The target is Fork head transcription factor 1 from Spirotrichea, possibly just one domain of it.

Target sequence: MVDKKNSTLDRGEEAYAKLVSENFRVFYMTELEVEIGREKKDNDPKYFCLAETGTLSKQHAKIFWDKDQNDFFIKNLSKNKIHVDFQELTNEKPPMRLKNMCPILMAKIKLYFLLPQDK

Starting minibinder: NDDDDDEEKEIKEFIKDNIKLLKKLLKYVKEIDKNPAEVLRRALAEAREENTLQALLLFFTVFEVIPGHSRRAFIRALRRRIRELERMLAAQ

This is the structural model for those sequences.
């Protein structure tokens, strides 16, 4: 039996979820809460720099695990609307549930939220 | 209204892209049982050559589905989702 251990190469394989964007960034969520924005940070597992563009806020959106509902959700933290599953989400609305392969559009950047497949 | 039209066009194109992706994924998932190595090879080649979000997503999804026993449920979910997206597009 082989125990899985944390390493830079294994971190992505043991992620809770993935974010895949049209600018070809793949972010492996190894934490249950991640902010998305334009800020370049050194290996911060709680922050995904989607792009270094002014159309993104430094804190544009947050993805988090909701223990009560047993699912990931996304909240808009920016002044601009985003689209989650092709529905508008403003910062005044409550977080929206994220399903596997959920399409997300923010700051004109397309991305998908991926959950591991159940076996 | 012009700004709203641009956003509306962008959303319509993203929906169309998603439909294309899901239809291609459905095709690959149906072929997995016949030749899983060939399906994976083709998905990987597409990811390397097309440099697109769809190709990358296709590769990750195919890689996850090959070992599982839930392909029939996954196919049903894909078909349901394609119909939903087509309805969204028609309502535009």
């Amino acid at each position: 039996m082989v125990d899985k251990k944390n390493s830079t190469l294994d971190r992505g394989e043991e992620a809770y979820a993935k974010l895949v964007s049209e600018n070809f960034r793949v972010f492996y969520m190894t934490e249950l809460e991640v902010e998305i924005g334009r800020e370049k940070k050194d290996n911060d597992p709680k922050y995904f720099c989607l792009a270094e563009t002014g159309t993104l806020s430094k804190q544009h959106a947050k993805i988090f695990w909701d223990k009560d509902q047993n699912d990931f959700f996304i909240k808009n933290l920016s002044k601009n609307k985003i689209h989650v599953d092709f529905q508008e989400l403003t910062n005044e609305k409550p977080p929206m549930r994220l399903k596997n392969m959920c399409p997300i559009l923010m700051a004109k950047i397309k991305l998908y939220f991926l959950l591991p497949q159940d076996k | 209204n012009d700004d709203d039209d641009d956003e509306e066009k962008e959303i319509k194109e993203f929906i169309k892209d998603n439909i294309k992706l899901l239809k291609k994924l459905l095709k690959y998932v149906k072929e997995i049982d016949k030749n899983p190595a060939e399906v994976l090879r083709r998905a990987l080649a597409e990811a390397r050559e097309e440099n697109t979000l769809q190709a990358l997503l296709l590769f990750f999804t195919v890689f996850e589905v090959i070992p599982g026993h839930s392909r029939r449920a996954f196919i049903r979910a894909l078909r349901r989702r394609i119909r939903e997206l087509e309805r969204m597009l028609a309502a535009q």

All structures and binding outcomes here are computed predictions, not measurements.

The first step is I11Y/R81K. The binder's Ile11, in helix 1, rests against the target's His83 and Leu105, while its Arg81, in helix 4, forms a salt bridge with the target's Asp85. The variant is predicted to bind more weakly, so the starting design remains the incumbent, the best so far. Lys81 keeps the salt bridge. Tyr11 trades the target's Leu105 for Phe86, and the binder's Glu7 loses its hold on the target's Lys81 and His83. The bulky ring may be the disturbance, though the edits are not separated.

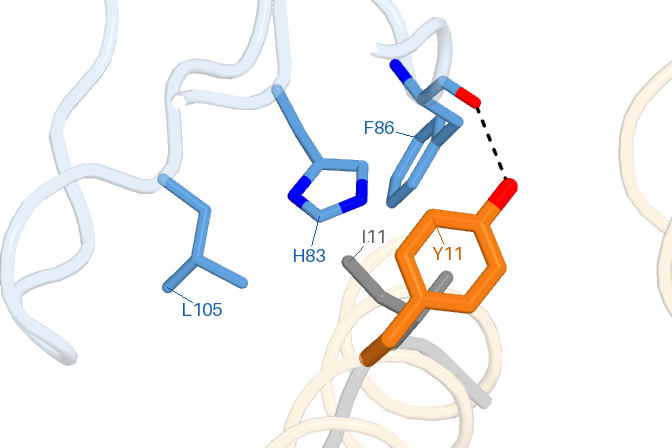
I11Y beside the target's His83, Phe86 and Leu105, with the old side chain gray, the new one orange and target residues blue. Dashes in these pictures mark polar contacts in a single prediction; the text follows the consensus of the predictions, so the two can differ.

Next comes N51R/E86K. The binder's loop residue Asn51 touches the target's Phe24, and Glu86 in its helix 4 has no consistent partner. Predicted binding is essentially unchanged, and the incumbent stays. Arg51 still meets Phe24 and Lys86 finds no steady contact, so the added positive charge seems to have nothing to pair with.

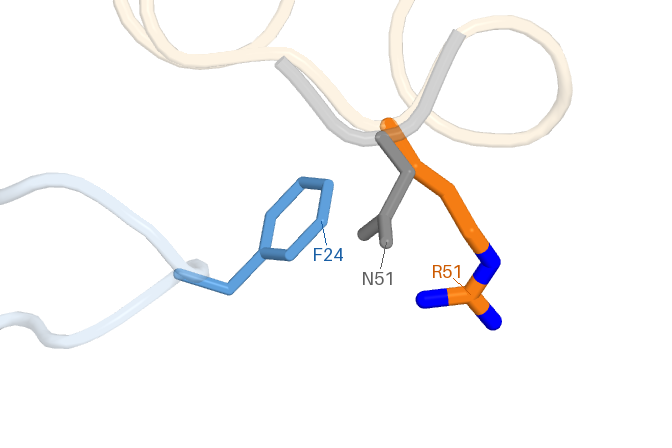
N51R with the target's Phe24.

E7K/E10Y changes two glutamates in helix 1. The binder's Glu7 makes a salt bridge to the target's Lys81 and a hydrogen bond to His83, while Glu10 lies against the target's Leu105 and Lys108. This pair comes out behind in the prediction and is dropped. Tyr10 keeps its neighbors and adds the target's Lys110, but Lys7 only grazes Lys81. Removing acids and adding a lysine beside this lysine-rich patch is a plausible cause.

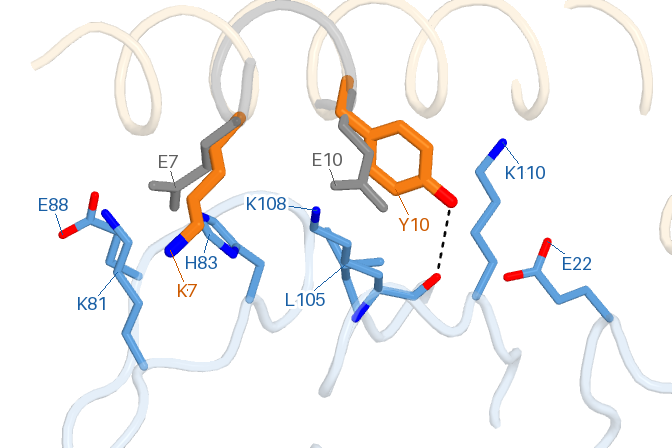
E7K/E10Y among the target's Lys81, His83, Leu105, Lys108 and Lys110.

I15E/L25F also falls in helix 1, where Ile15 contacts the target's Phe86 and Leu25 its Met101. The result is expected to be a much weaker binder and is discarded. No reliable binding pose emerges, leaving no new contacts to inspect. A charge against the Phe86 ring could be costly, as could crowding from the new phenylalanine.

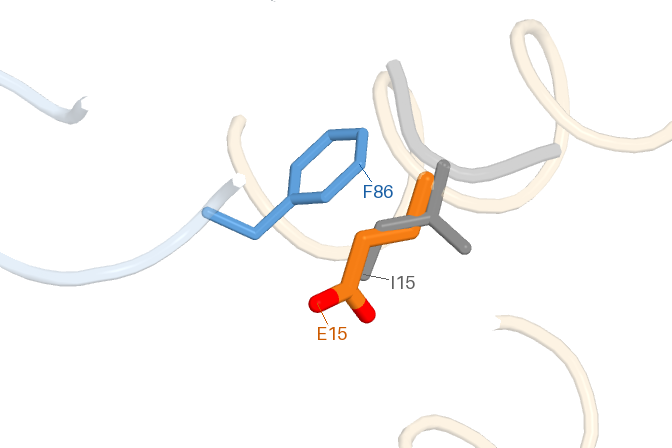
I15E with the target's Phe86.

R81F replaces the binder arginine that pairs with the target's Asp85. It is predicted to destabilize the complex severely and is not kept. Again the binder cannot be placed with confidence. Lysine preserved the salt bridge, whereas phenylalanine cannot, and it probably leaves the aspartate uncompensated next to a nonpolar ring.

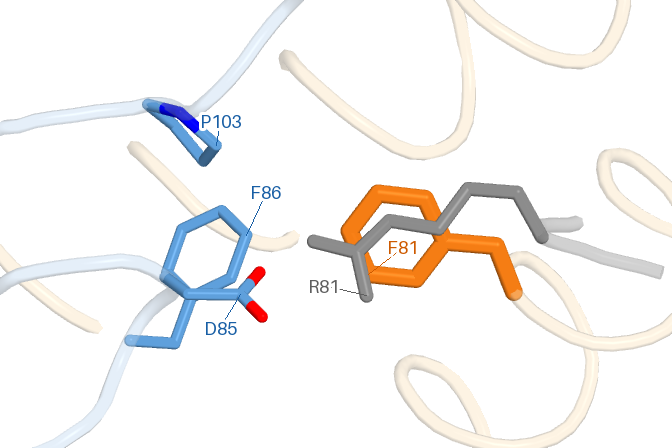
R81F near the target's Asp85, Phe86 and Pro103.

The next step, L44R/G68A, alters the binder's helix 2 and the loop after helix 3. Neither old residue touches the target consistently. The variant is predicted to bind more tightly and becomes the incumbent. Neither new residue has a steady contact in this model, so the interface offers no explanation. Arginine may suit an exposed site and alanine may restrain the loop, but neither edit can be credited alone.

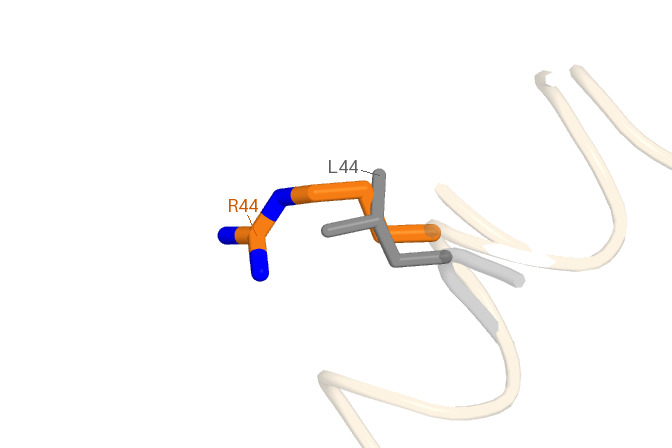
The binder around L44R, with no target residue near enough to show.

I11G removes the helix 1 side chain that sits on the target's His83 and Leu105. It comes out far behind in the prediction and is rejected. The model gives no dependable pose. Glycine likely leaves a cavity and loosens the helix. Together with the tyrosine variant, this suggests that the site prefers a medium-sized aliphatic residue.

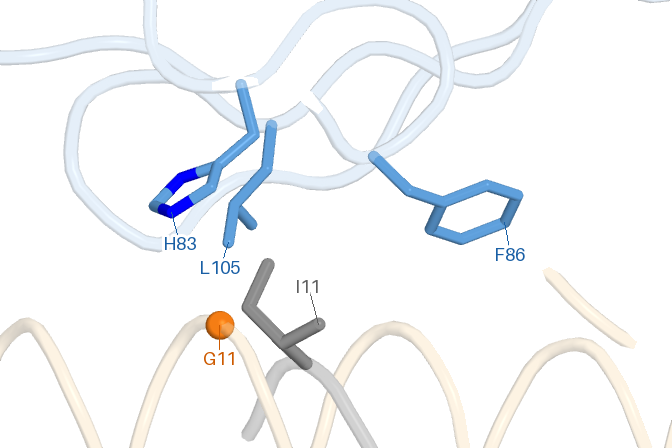
I11G with the target's His83, Phe86 and Leu105.

L57F enlarges a helix 3 residue that lies against the target's Tyr112 and Leu114. The edit is predicted to stabilize the complex and is carried forward. Phe57 keeps both partners and reaches the target's Met101, which the binder's Leu25 gives up. Nearby, the binder's Phe60 gains the target's Lys18 and Tyr28, and its Glu64 gains Pro116. The ring probably fills this hydrophobic surface more completely than leucine does.

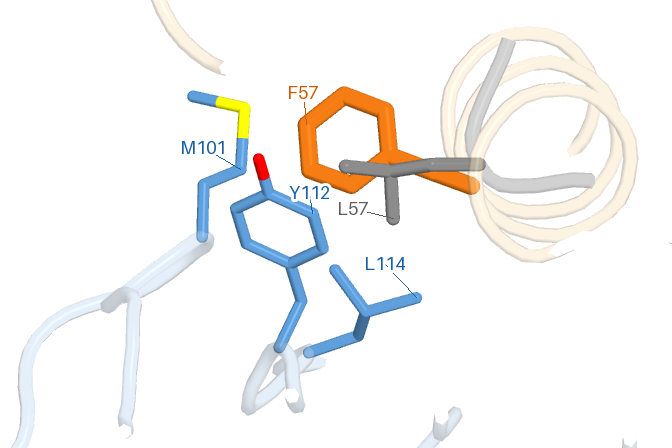
L57F with the target's Met101, Tyr112 and Leu114.

F74A trims a helix 4 ring that also touches the target's Met101. The design is expected to be a weaker binder, so Phe74 stays. Alanine makes no lasting contact. The binder's Leu25 and Thr61 now meet Met101, but apparently cannot replace the ring, which may also support the binder's own core.

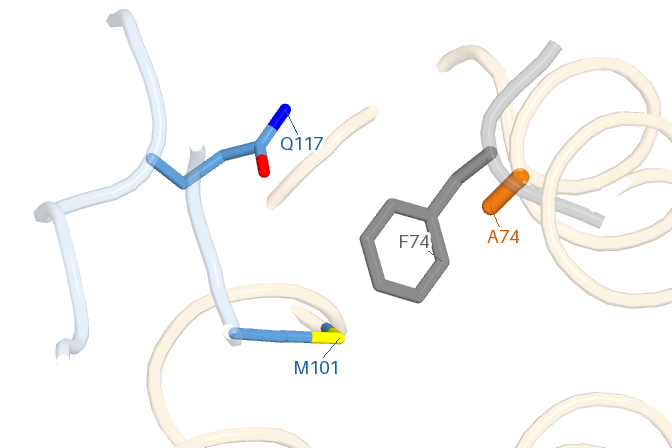
F74A near the target's Met101 and Gln117.

With E64Q, the change is in helix 3, where Glu64 forms a salt bridge with the target's Lys18, touches Pro116 and hydrogen-bonds to the backbone of Gln117. The prediction comes out about level, and the incumbent holds. Gln64 retains only the Pro116 contact. The lost polar bonds seem to be worth little, perhaps because water competes for them.

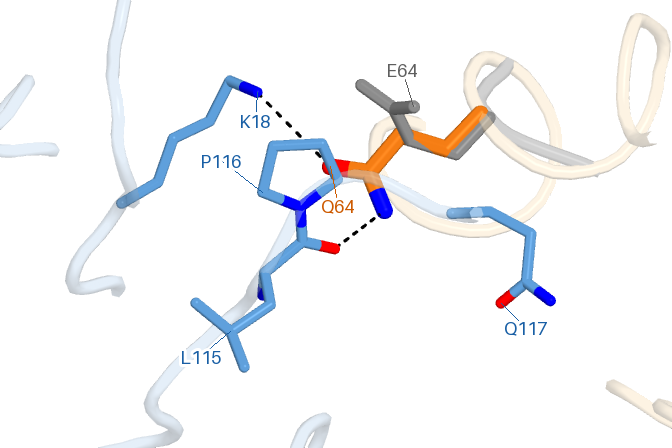
E64Q with the target's Lys18, Pro116 and Gln117.

L85I swaps a helix 4 leucine that rests on the target's Phe86 for its isomer. Predicted binding hardly moves, and the edit is not adopted. Isoleucine meets the same ring, suggesting that the exact branching matters little here.

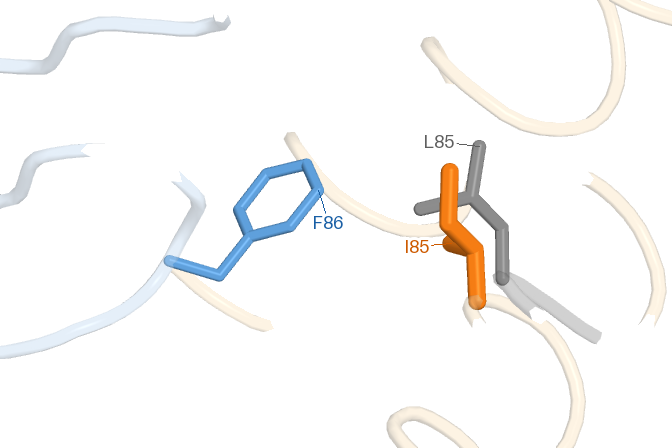
L85I with the target's Phe86.

In L21M, the residue being replaced sits in helix 1 against the target's Tyr112. The variant ties with the incumbent in the prediction and is set aside. Methionine keeps the contact, presumably as an adequate hydrophobic substitute. The binder's Asn18 loses its hydrogen bond to Tyr112 with no evident net cost.

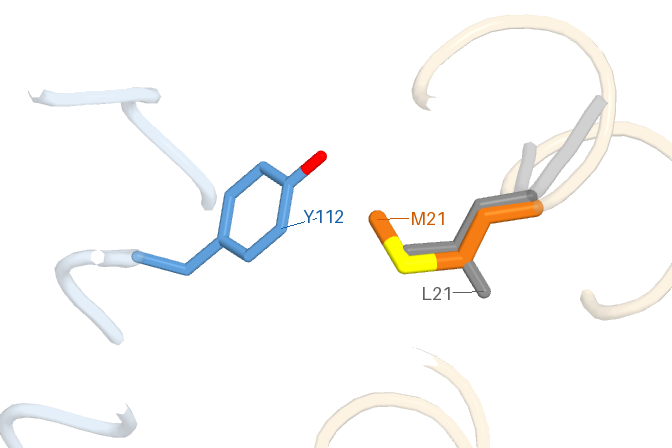
L21M with the target's Tyr112.

N18K/L21M repeats that edit and also replaces the binder's Asn18, which touches the target's Phe86 and Tyr112 and hydrogen-bonds to the latter. The pair is predicted to bind more weakly and is dropped. Met21 still touches Tyr112, while Lys18 keeps both aromatic neighbors, adds the target's Pro103 and bonds to the backbone of Met101. Since L21M alone is neutral, lysine is the likely culprit. The missing Tyr112 bond is a poor explanation, as L21M loses it too, and a charge confined among nonpolar groups fits better.

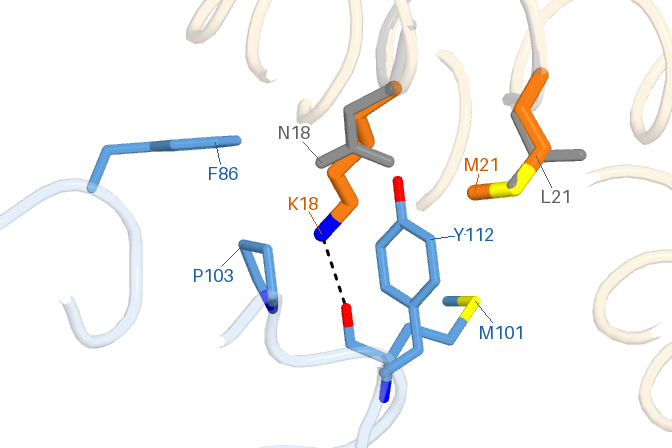
N18K/L21M with the target's Phe86, Met101, Pro103 and Tyr112.

L56Y/R81K follows. Leu56 in helix 3 contacts the target's Val20 and Val26, and the binder's Arg81 pairs with the target's Asp85. The complex is predicted to be about as stable as before, so neither edit is kept. Lys81 again maintains the salt bridge. Tyr56 extends to the target's Leu9, while the binder's Phe60 loses the target's Tyr28, possibly an even trade. That R81K is tolerated here points further toward I11Y as the trouble in the first step.

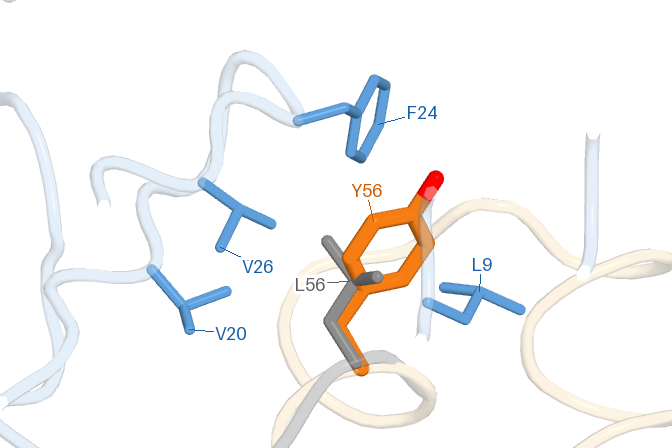
L56Y with the target's Leu9, Val20, Phe24 and Val26.

L53R changes a helix 3 leucine surrounded by the target's Val20, Ser21, Glu22, Lys110 and Tyr112. This variant is expected to be a far weaker binder and is discarded. The pose shifts, and Arg53 is left touching only the target's Phe24. The binder's Phe57 comes away from the target's Met101 and Leu114. A long, charged side chain probably cannot fit the leucine's site, displacing the binder.

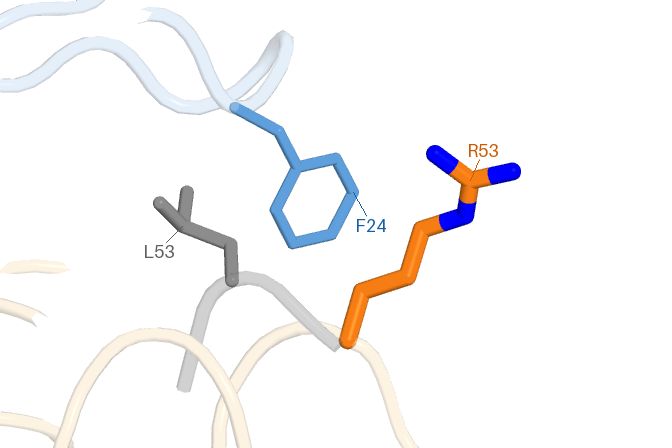
L53R with the target's Phe24, the old binder overlaid on the new pose.

L53V/L56A shrinks that same leucine along with the binder's Leu56, which lies on the target's Val20 and Val26. Predicted binding is about the same, and the incumbent remains. Val53 keeps most of the leucine's neighbors, exchanging the target's Val20 for Leu111, and Ala56 touches the target's Phe24. The binder's Ala47 and Asn51 gain contacts with the target's Phe24 and Asn23, respectively, while its Asp17 loses a salt bridge to the target's Lys110. Smaller nonpolar residues seem to be accommodated by local repacking.

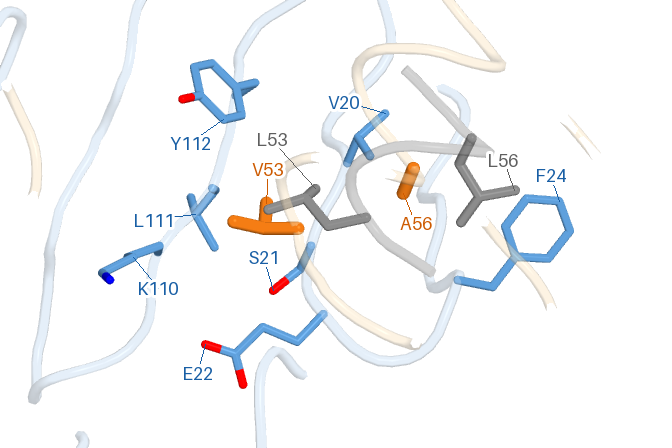
L53V/L56A with the target's Val20, Glu22, Phe24, Lys110 and Tyr112.

E7Q/E13K returns to helix 1, where Glu7 bonds to the target's Lys81 and His83 and Glu13 just brushes the target's Lys110. The prediction shows no clear difference, and the edits are left out. Gln7 still touches both partners and hydrogen-bonds to Lys81, while Lys13 sits near the like-charged Lys110. The salt bridge at position 7 therefore looks dispensable if a polar contact remains, perhaps helped by relief of repulsion from the target's nearby Glu88.

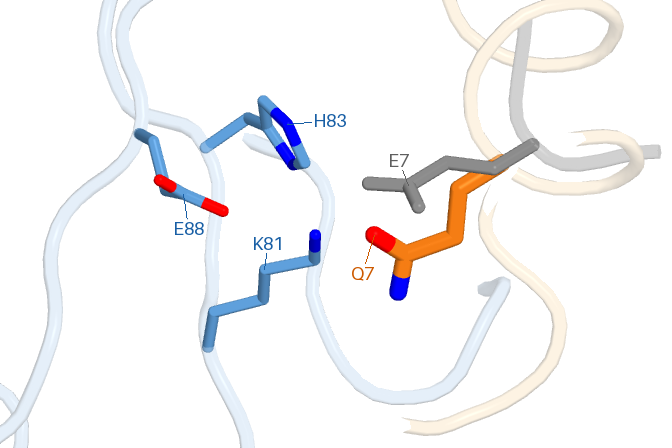
E7Q with the target's Lys81, His83 and Glu88.

S70N alters a residue in the loop before helix 4 that has no regular target contact. It comes out ahead in the prediction and joins the incumbent. Asn70 has no steady contact either, but others appear: the binder's Ile11 with the target's Phe86, its Ala68 with Gln117, and a backbone hydrogen bond between its Arg48 and the target's Lys5. The effect is presumably indirect, possibly through the loop's shape.

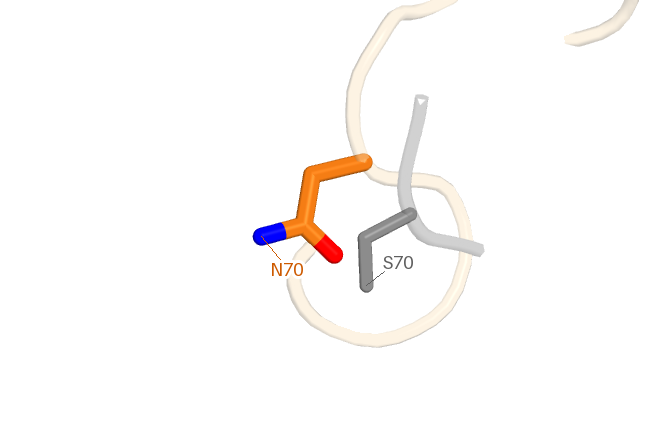
The binder around S70N, with no target residue within drawing range.

L56V/P67D changes the binder's Leu56, now against the target's Val20, Phe24 and Val26, and its loop residue Pro67, which touches the target's Lys119. The variant is predicted to bind about equally well and is not retained. Val56 loses Val26, and Asp67 keeps Lys119 but approaches the target's like-charged Glu13. The binder's Arg48 gains a salt bridge to the target's Asp10, so small gains and losses may cancel.

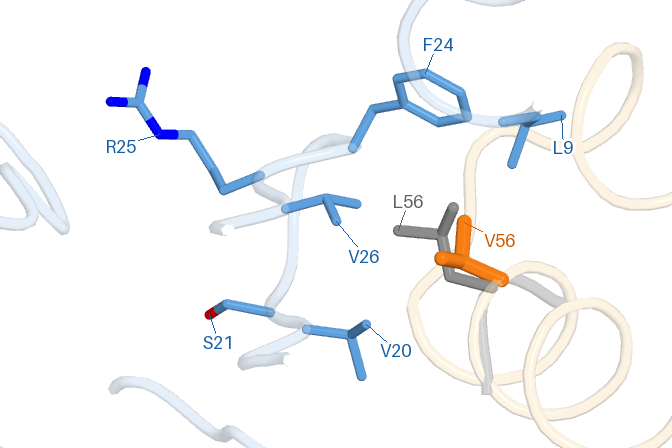
L56V with the target's Val20, Phe24 and Val26.

The best design overall carries L44R/L57F/G68A/S70N and is predicted to bind much more tightly than the start, with a confidently modelled interface.

Its sequence: NDDDDDEEKEIKEFIKDNIKLLKKLLKYVKEIDKNPAEVLRRARAEAREENTLQALFLFFTVFEVIPAHNRRAFIRALRRRIRELERMLAAQ

In this model, the binder's helices 2 and 3 also engage the target's N-terminal region. The binder's Arg44 now bonds to the target's Asn6 and Asp10, although those contacts were not steady when the arginine was introduced.

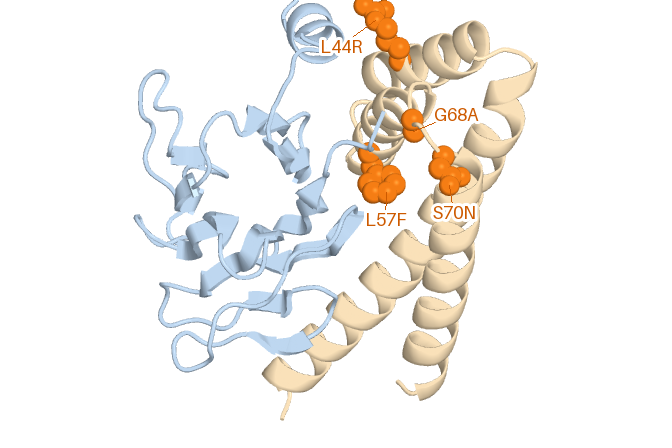
The final complex, with the target pale blue, the binder pale orange and the side chains changed from the start as orange spheres.

For this target, the predictions favor hydrophobic coverage of its strands and the Phe86 loop. On the binder, that means a medium aliphatic residue at 11 against the target's His83 and Leu105, leucine or valine at 53 beside the target's Tyr112, and phenylalanines at 57 and 74 around the target's Met101. The binder's Phe14 and Phe60 also make broad contacts, though neither was edited. Binder positions 21 and 85 accept similar hydrophobic residues, and 56 tolerates a range of sizes, at least in paired edits.

Among polar contacts, the predictions favor arginine or lysine at binder position 81, facing the target's Asp85, and glutamate or glutamine at 7. The salt bridge from binder position 64 appears optional. Residues with little direct contact deserve attention too, particularly in the binder's loop around 68 and 70.

The predictions argue against a positive charge at binder position 18 or 53, glycine at 11, alanine at 74 and phenylalanine at 81. Tyrosine at 11 and the combinations E7K/E10Y and I15E/L25F are also best avoided, although the individual edits there were never isolated.